The target was a DUF1971 domain-containing protein from Paracoccus sp., and the binder an antibody Fv.

Target sequence: MTTQIYRTTEVFTETTVPDALLKAHQIKAGSRGVLRVLAGRIWLVYEDRDERILLSPEHPGLIEPEAPHHVELDGPVQFQIDFLYDRPEGKA

Starting binder: VH: EVKLEESGGGLVQPGGSMKLSCAASGFTFSRFKMDWVRQSPEKGLEWVAEIKSKFNGYAIHYAESVKGRFTVSRDDSKSSVYLQMNSLRAEDTGIYYCSGGSGLYWGQGTLVTVSA VL: QVVLTQSPGIMSASPGEKVTITCSASSSVNSVYWFQQKPGTSPKLWIYSTSTLASGVPARFRGSGSGTSYSLTISRMEAEDAATYYCQQSDNNLWTFGGGTKLEIK

Predicted structure:
């Protein structure tokens, strides 16, 4: 299975993270997200399964297509989100 | 410029009550959790309470030593956090700081002295 | 209910000496934070997530560790580094602090 990153956000901090990421939202069908923490820590909250995990440089977060989620700030943080095709079209 | 300014401290007798206030400016207050932390010579720094942001439903947690006696609250329209302290004990004596963003921002502190 | 134990409680160092302050946890934690406090002032975030320097912190400072054992190191002591240093953790939304290490300049 081939995974292709098609977009990576700028580095967000606790002061620059958009409010939209702090509210329940979802990414579109066909896309998957990987939240990578460069420094500090941040919570990833999965709305549809009542689950909340602490992310750190050692523990990136996976965001499934159409899964309702948000992030919760817990002090200083630097992070980026990689967006990938969930199932890249190709002739395998 | 970020500012956190605590007020309301002073001298109070054991069993008494006191309300602390913390006014914030220079940052988007409503996105950050706020904490109260106190300091005394005997115990050093001691976390007291947190109140999370609106994005986390304003969830509240207390240190076991103050649970049932202290109440934290916030008013995002005034960029302020409060600590209502009841049934005060000598061991509650200390400098009370408000902190934003899990220790990112700190006020100057307000002294609470609980003494007969 | 993690207890953080700092060592030593008080120490002195001459300018240019290497300084190491330790923070030991009663059970494994994911990371620690360090705060610097000078007399008459509030704490300042100094190191977060074990090893990341807060804004404005001189490069001579270093944080390291994992599990139950963490340290703050100053490669070359400067007079302005004299302060009390506190380690802190918050893995379960409950903050706990170490007892502090008072660092004095000789």
């Amino acid at each position: 299975m081939t995974t292709q990153i098609y977009r990576t956000t700028e580095v967000f901090t606790e002061t620059t993270v958009p409010d939209a990421l702090l509210k329940a939202h979802q990414i579109k069908a066909g896309s998957r997200g990987v939240l990578r923490v460069l420094a500090g820590r941040i919570w990833l909250v999965y709305e549809d399964r009542d689950e909340r995990i602490l992310l750190s440089p050692e523990h990136p977060g996976l965001i499934e297509p159409e899964a309702p989620h948000h992030v919760e700030l817990d002090g200083p943080v630097q992070f980026q989100i990689d967006f990938l095709y969930d199932r890249p079209e190709g002739k395998a | 410029e970020v500012k956190l300014e605590e007020s309301g401290g002073g001298l109070v007798q054991p069993g008494g009550s006191m309300k602390l206030s913390c006014a914030a400016s220079g940052f988007t207050f409503s996105r950050f959790k706020m904490d109260w932390v106190r300091q005394s010579p005997e115990k050093g720094l001691e976390w007291v309470a947190e109140i999370k942001s609106k994005f986390n439903g304003y969830a509240i947690h207390y240190a076991e030593s103050v649970k049932g006696r202290f109440t934290v609250s916030r008013d995002d329209s005034k960029s302020s956090v409060y600590l209502q302290m009841n049934s005060l004990r000598a061991e509650d004596t200390g400098i009370y700081y408000c902190s934003g963003g899990s220790g990112l921002y700190w006020g100057q502190g307000t002294l609470v002295t609980v003494s007969a | 209910q993690v207890v953080l134990t700092q060592s030593p409680g008080i120490m002195s160092a001459s300018p240019g000496e290497k300084v190491t302050i330790t923070c030991s946890a009663s059970s494994s934690v994911n990371s620690v934070y360090w705060f610097q406090q000078k007399p008459g002032t509030s704490p300042k975030l100094w190191i977060y997530s074990t090893s990341t320097l807060a804004s404005g912190v001189p490069a001579r400072f270093r944080g390291s560790g994992s599990g139950t054992s963490y340290s703050l190191t100053i490669s070359r002591m400067e007079a302005e580094d004299a302060a009390t240093y506190y380690c802190q953790q918050s893995d379960n939304n409950l903050w706990t602090f170490g007892g502090g290490t008072k660092l004095e300049i000789k």

The site included helix residues Asp19 and Leu22, strand residues Ala39, Trp43, Arg52 and Glu72, and loops carrying Glu14, Arg41 and Leu73 through Val77. Numbering is sequential along each chain; residues without a chain label belong to the target. All structures and outcomes came from prediction and may not reflect real binding. Each candidate was compared with the template, the best design so far.

The first candidate changed heavy-chain glycine 101 to histidine in CDR-H3, where glycine had grazed Gly75 and Pro76. It outperformed the starting design in silico and became the template. Histidine also brushed Glu14, and heavy-chain Ser102 gained a hydrogen bond to the Gly75 backbone, suggesting a better-seated loop.

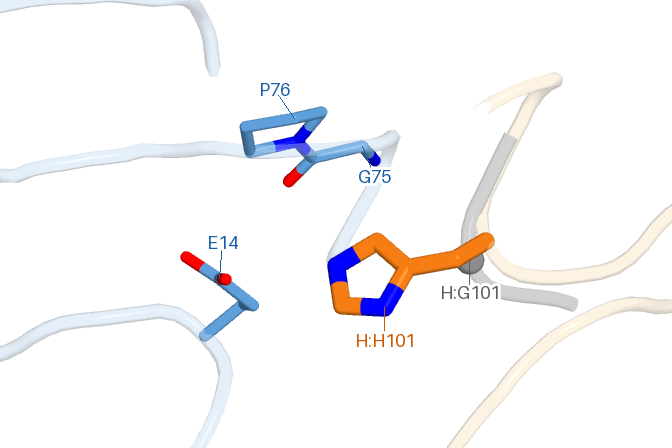
Heavy-chain glycine 101 to histidine near Glu14, Gly75 and Pro76, with the old side chain gray, the new orange and the target blue. In every panel, a dashed line is a polar contact in that particular model; the text follows the consensus of the predictions, so the two can differ.

Next came heavy-chain arginine 31 to tyrosine, heavy-chain phenylalanine 32 to glutamate and light-chain serine 90 to alanine. Arginine had formed a salt bridge with Asp19, phenylalanine had contacted Glu14 and Leu73, and serine had hydrogen-bonded to Arg41. The candidate badly underperformed in silico. No reliable pose emerged; added negative charge near Glu14 was one possible cause.

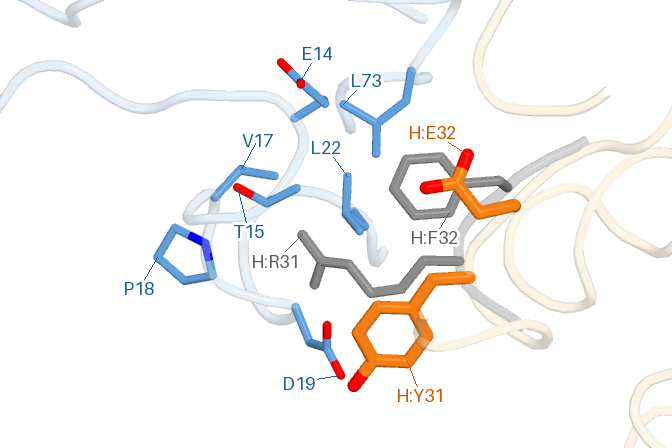
Heavy-chain arginine 31 to tyrosine and phenylalanine 32 to glutamate, overlaid on the earlier pose near Glu14, Asp19 and Leu73.

Heavy-chain phenylalanine 55 to serine replaced a CDR-H2 ring lying against Asp19, Leu22 and Lys23. In silico, this fell far below the template. Docking became uncertain, suggesting that this pose relied on the ring's nonpolar surface.

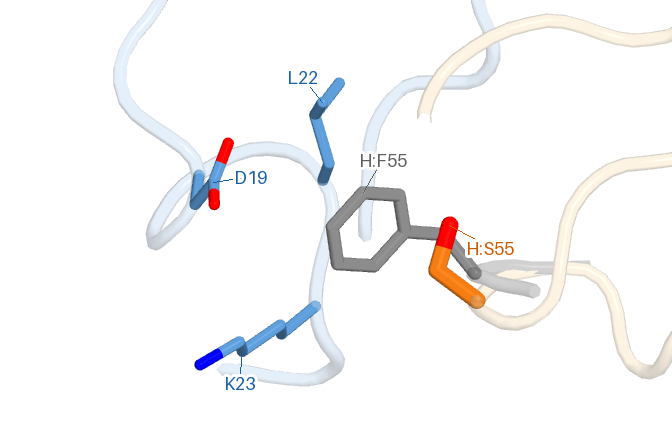
Heavy-chain phenylalanine 55 to serine, overlaid on the earlier pose near Asp19, Leu22 and Lys23.

Another candidate combined heavy-chain leucine 104 to phenylalanine with light-chain serine 90 to leucine and asparagine 93 to tyrosine. The originals had touched Pro76, Arg41 and Arg52, respectively. It underperformed heavily in silico and could not be placed reliably. The bulkier side chains may have crowded the interface.

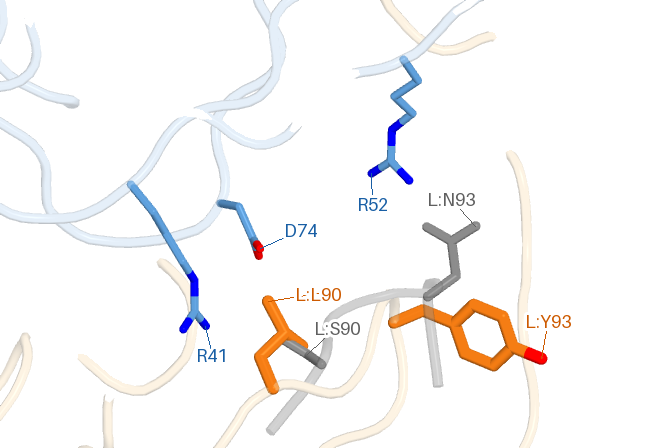
Light-chain serine 90 to leucine and asparagine 93 to tyrosine, with Arg41, Arg52 and Asp74.

Heavy-chain phenylalanine 55 to aspartate and serine 102 to tyrosine were paired with light-chain serine 49 to arginine. Phenylalanine had contacted Leu22 and its neighbors, the heavy-chain serine Asp74 and Gly75, and the light-chain serine Gly40. The template far outperformed this candidate in silico. Its pose was unresolved, perhaps because large residues displaced closely fitted serines or aspartate repelled Asp19.

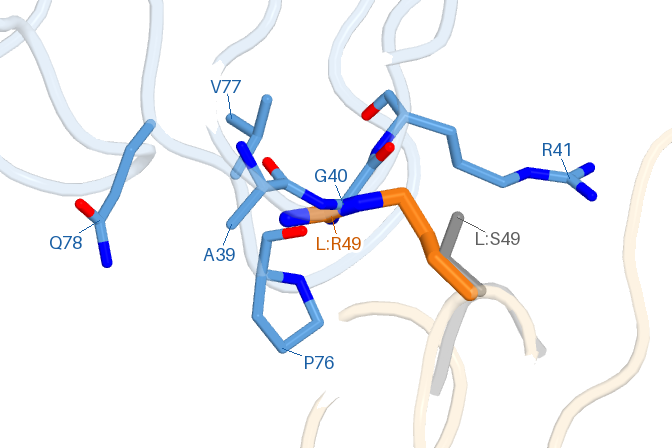
Light-chain serine 49 to arginine, overlaid on the earlier pose near Gly40 and Arg41.

Heavy-chain histidine 101 to glycine and serine 102 to asparagine altered a light touch on Glu14, Gly75 and Pro76, and hydrogen bonds to Asp74 and Gly75. The pair underperformed sharply in silico. No dependable pose remained, and either replacement could have unsettled CDR-H3.

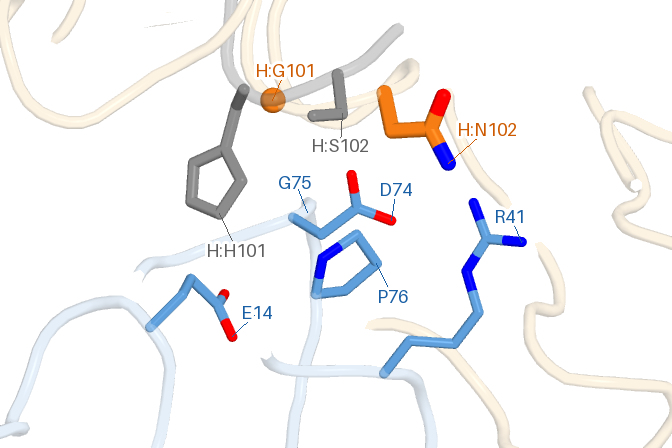
Heavy-chain histidine 101 to glycine and serine 102 to asparagine, near Asp74 and Gly75.

Heavy-chain phenylalanine 32 to leucine and lysine 52 to glycine accompanied light-chain tyrosine 33 to histidine. These positions had supplied packing on Glu14 and Leu73, a salt bridge to Glu72, and packing on Arg41. The result was severe underperformance in silico. Leucine only skimmed Leu73, histidine only skimmed Arg41, and glycine held no contact, so the smaller residues probably left gaps.

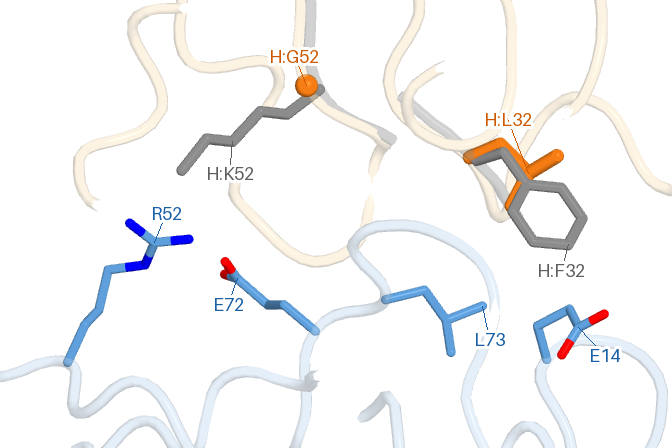
Heavy-chain phenylalanine 32 to leucine and lysine 52 to glycine, near Glu14, Glu72 and Leu73.

Heavy-chain phenylalanine 55 to methionine revisited the contact with Asp19, Leu22 and Lys23. This candidate underperformed by a wide margin in silico. Its placement was unreliable, suggesting that a flexible hydrophobic chain could not substitute for the flat ring in this pose.

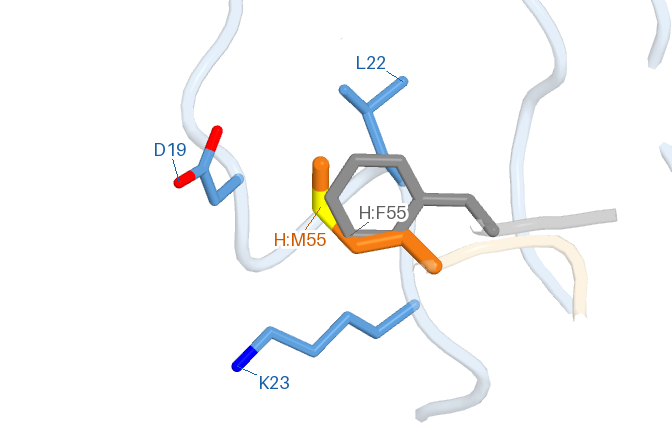
Heavy-chain phenylalanine 55 to methionine beside Asp19, Leu22 and Lys23.

Heavy-chain asparagine 56 to phenylalanine came with light-chain serine 90 to histidine. Asparagine had hydrogen-bonded to His70 and touched Glu72; serine had hydrogen-bonded to Arg41. Together they outperformed the template in silico and were carried forward. The pose shifted, with phenylalanine against Trp43, Arg52 and Glu72, while histidine lay against Arg41 and kept the backbone hydrogen bond. Heavy-chain Arg31 traded Asp19 for Glu72, which heavy-chain Phe55 now also touched. Rings pack well against tryptophan and arginine, a plausible explanation, though neither replacement was tested alone.

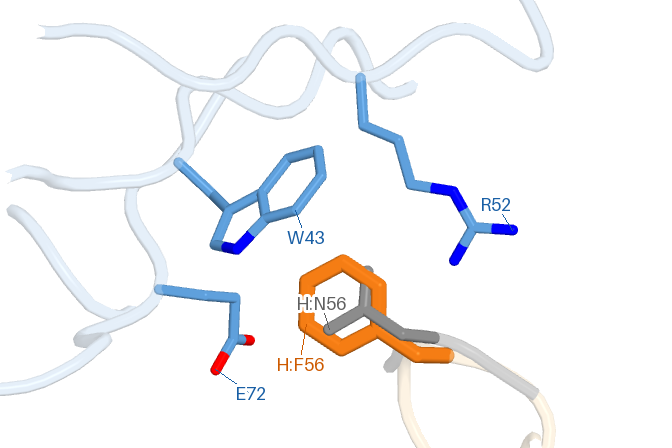
Heavy-chain asparagine 56 to phenylalanine near Trp43, Arg52 and Glu72, with the old binder overlaid on the new pose.

Heavy-chain serine 102 to glycine and light-chain tyrosine 48 to arginine replaced a hydrogen bond to Asp74 and a framework ring covering Ala39, Gly40 and Pro76. In silico, the candidate greatly underperformed. It lacked a trustworthy pose, possibly because glycine offered no hydroxyl and arginine suited the nonpolar patch poorly.

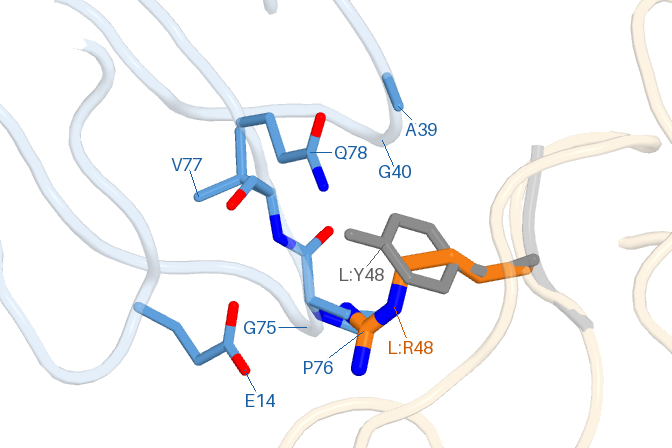
Light-chain tyrosine 48 to arginine, overlaid on the earlier pose near Ala39, Gly40 and Pro76.

Heavy-chain arginine 31 to isoleucine and phenylalanine 55 to tyrosine joined light-chain histidine 90 to glutamine. Arginine had engaged Leu22 and Glu72, phenylalanine Arg52 and Glu72, and histidine Arg41. This combination lagged far behind the template in silico. Docking was indeterminate; losing the salt bridge to Glu72 may have contributed.

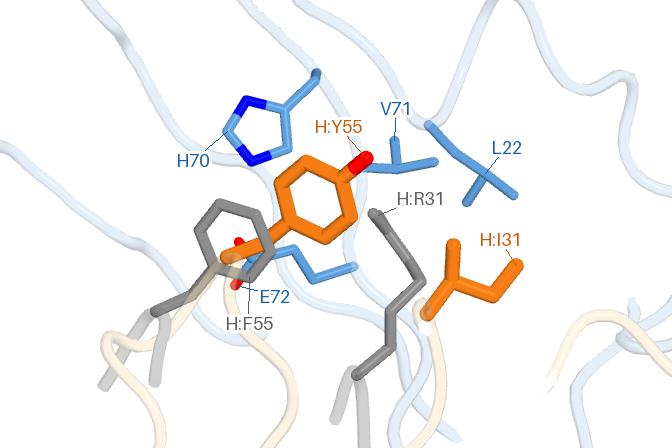
Heavy-chain arginine 31 to isoleucine and phenylalanine 55 to tyrosine, near Leu22 and Glu72.

Heavy-chain serine 53 to threonine and phenylalanine 55 to serine were combined with light-chain threonine 52 to tyrosine. The old serine had no stable contact, phenylalanine had engaged Arg52 and Glu72, and threonine had touched Ala39. The candidate outperformed the template in silico and replaced it. Both new heavy-chain hydroxyls hydrogen-bonded to Glu72, tyrosine added a hydrogen bond to the Leu38 backbone, and heavy-chain Arg31 returned to Asp19. Serine at heavy-chain position 55, costly earlier, probably fitted now because it faced a carboxylate rather than Leu22, though credit belonged to the whole set.

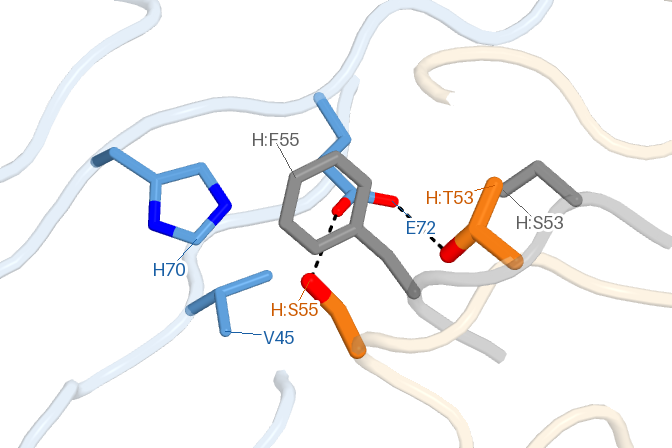
Heavy-chain serine 53 to threonine and phenylalanine 55 to serine, near Val45, His70 and Glu72.

Heavy-chain serine 55 to histidine and phenylalanine 56 to methionine altered hydrogen bonds to Arg52 and Glu72 and packing on Trp43, Arg52 and Glu72. The template outperformed this pair in silico by a long way. Histidine lay against Lys23 and methionine merely brushed Glu72, suggesting that CDR-H2 had lost its hold on the strands.

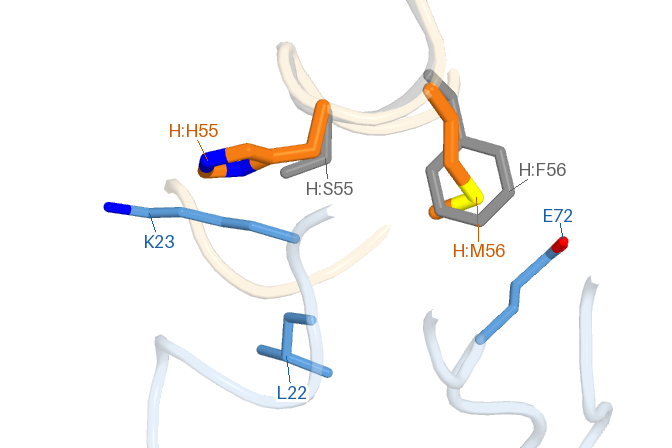
Heavy-chain serine 55 to histidine and phenylalanine 56 to methionine near Leu22, Lys23 and Glu72, with the old binder overlaid on the new pose.

Heavy-chain histidine 101 to glycine was then tried alone. Histidine had by now settled against Glu14, Leu73 and Gly75, hydrogen-bonding to the Gly75 backbone. The reversion underperformed drastically in silico. Glycine only grazed Asp74 through Pro76, and heavy-chain Ser102 and Leu104 lost some packing, implying that histidine also supported its neighbors.

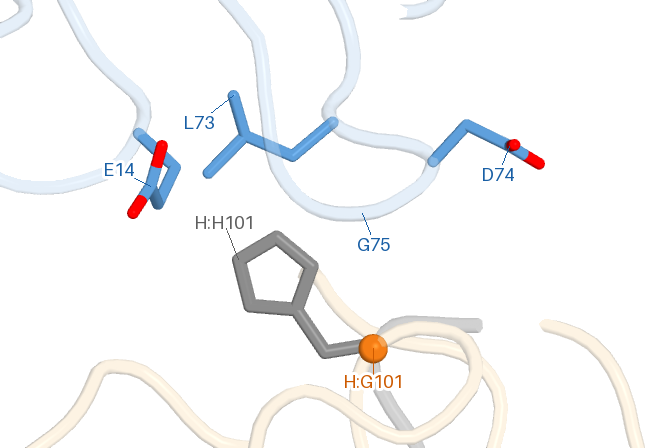
Heavy-chain histidine 101 to glycine, with Glu14, Leu73, Asp74 and Gly75.

Heavy-chain serine 102 to arginine was paired with light-chain tyrosine 48 to phenylalanine. Serine had hydrogen-bonded to Asp74; tyrosine had covered Ala39, Gly40 and Pro76 and hydrogen-bonded to Gln78. In silico, this candidate strongly underperformed. No credible pose was found, perhaps because arginine was too long or the tyrosine hydroxyl was needed.

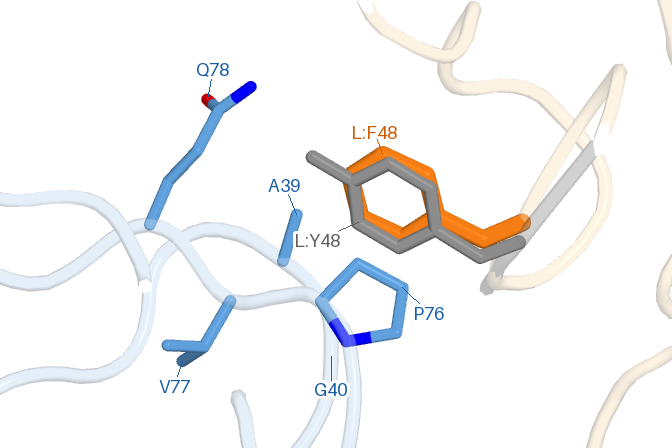
Light-chain tyrosine 48 to phenylalanine, near Ala39, Gly40, Pro76 and Gln78.

The best design carried heavy-chain Thr53, Ser55, Phe56 and His101 with light-chain Tyr52 and His90. It far outperformed the start in silico, with a confidently predicted interface.

Final binder: VH: EVKLEESGGGLVQPGGSMKLSCAASGFTFSRFKMDWVRQSPEKGLEWVAEIKTKSFGYAIHYAESVKGRFTVSRDDSKSSVYLQMNSLRAEDTGIYYCSGHSGLYWGQGTLVTVSA VL: QVVLTQSPGIMSASPGEKVTITCSASSSVNSVYWFQQKPGTSPKLWIYSTSYLASGVPARFRGSGSGTSYSLTISRMEAEDAATYYCQQHDNNLWTFGGGTKLEIK

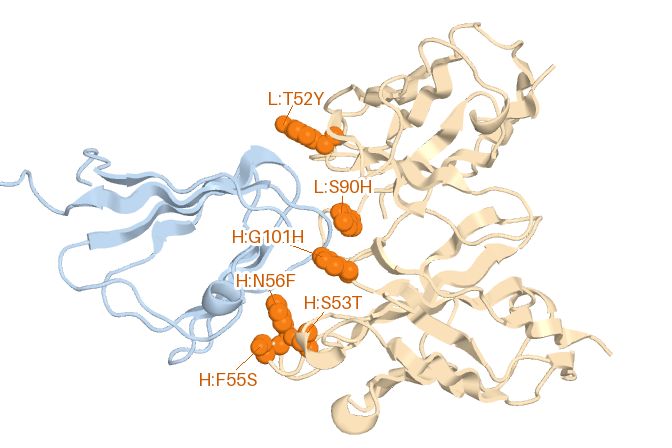
The final complex, with the target pale blue, the binder pale orange and changed side chains as orange spheres.

The predictions favored histidine at heavy-chain 101 against Glu14, Leu73 and Gly75, the only gain isolated by single replacements. Within combinations, they favored an aromatic ring at heavy-chain 56 against Trp43 and Arg52, small hydroxyl residues at heavy-chain 53 and 55 for Glu72, histidine at light-chain 90 against Arg41, and tyrosine at light-chain 52 beside Leu38 and Ala39. They also favored keeping heavy-chain Arg31 for Asp19, heavy-chain Ser102 for Asp74, and light-chain Tyr48 over Pro76, although these were only ever replaced alongside others. The changes to avoid were stripping heavy-chain 101 to glycine, shrinking several contact residues together, and removing the heavy-chain 55 ring while it still faced Leu22.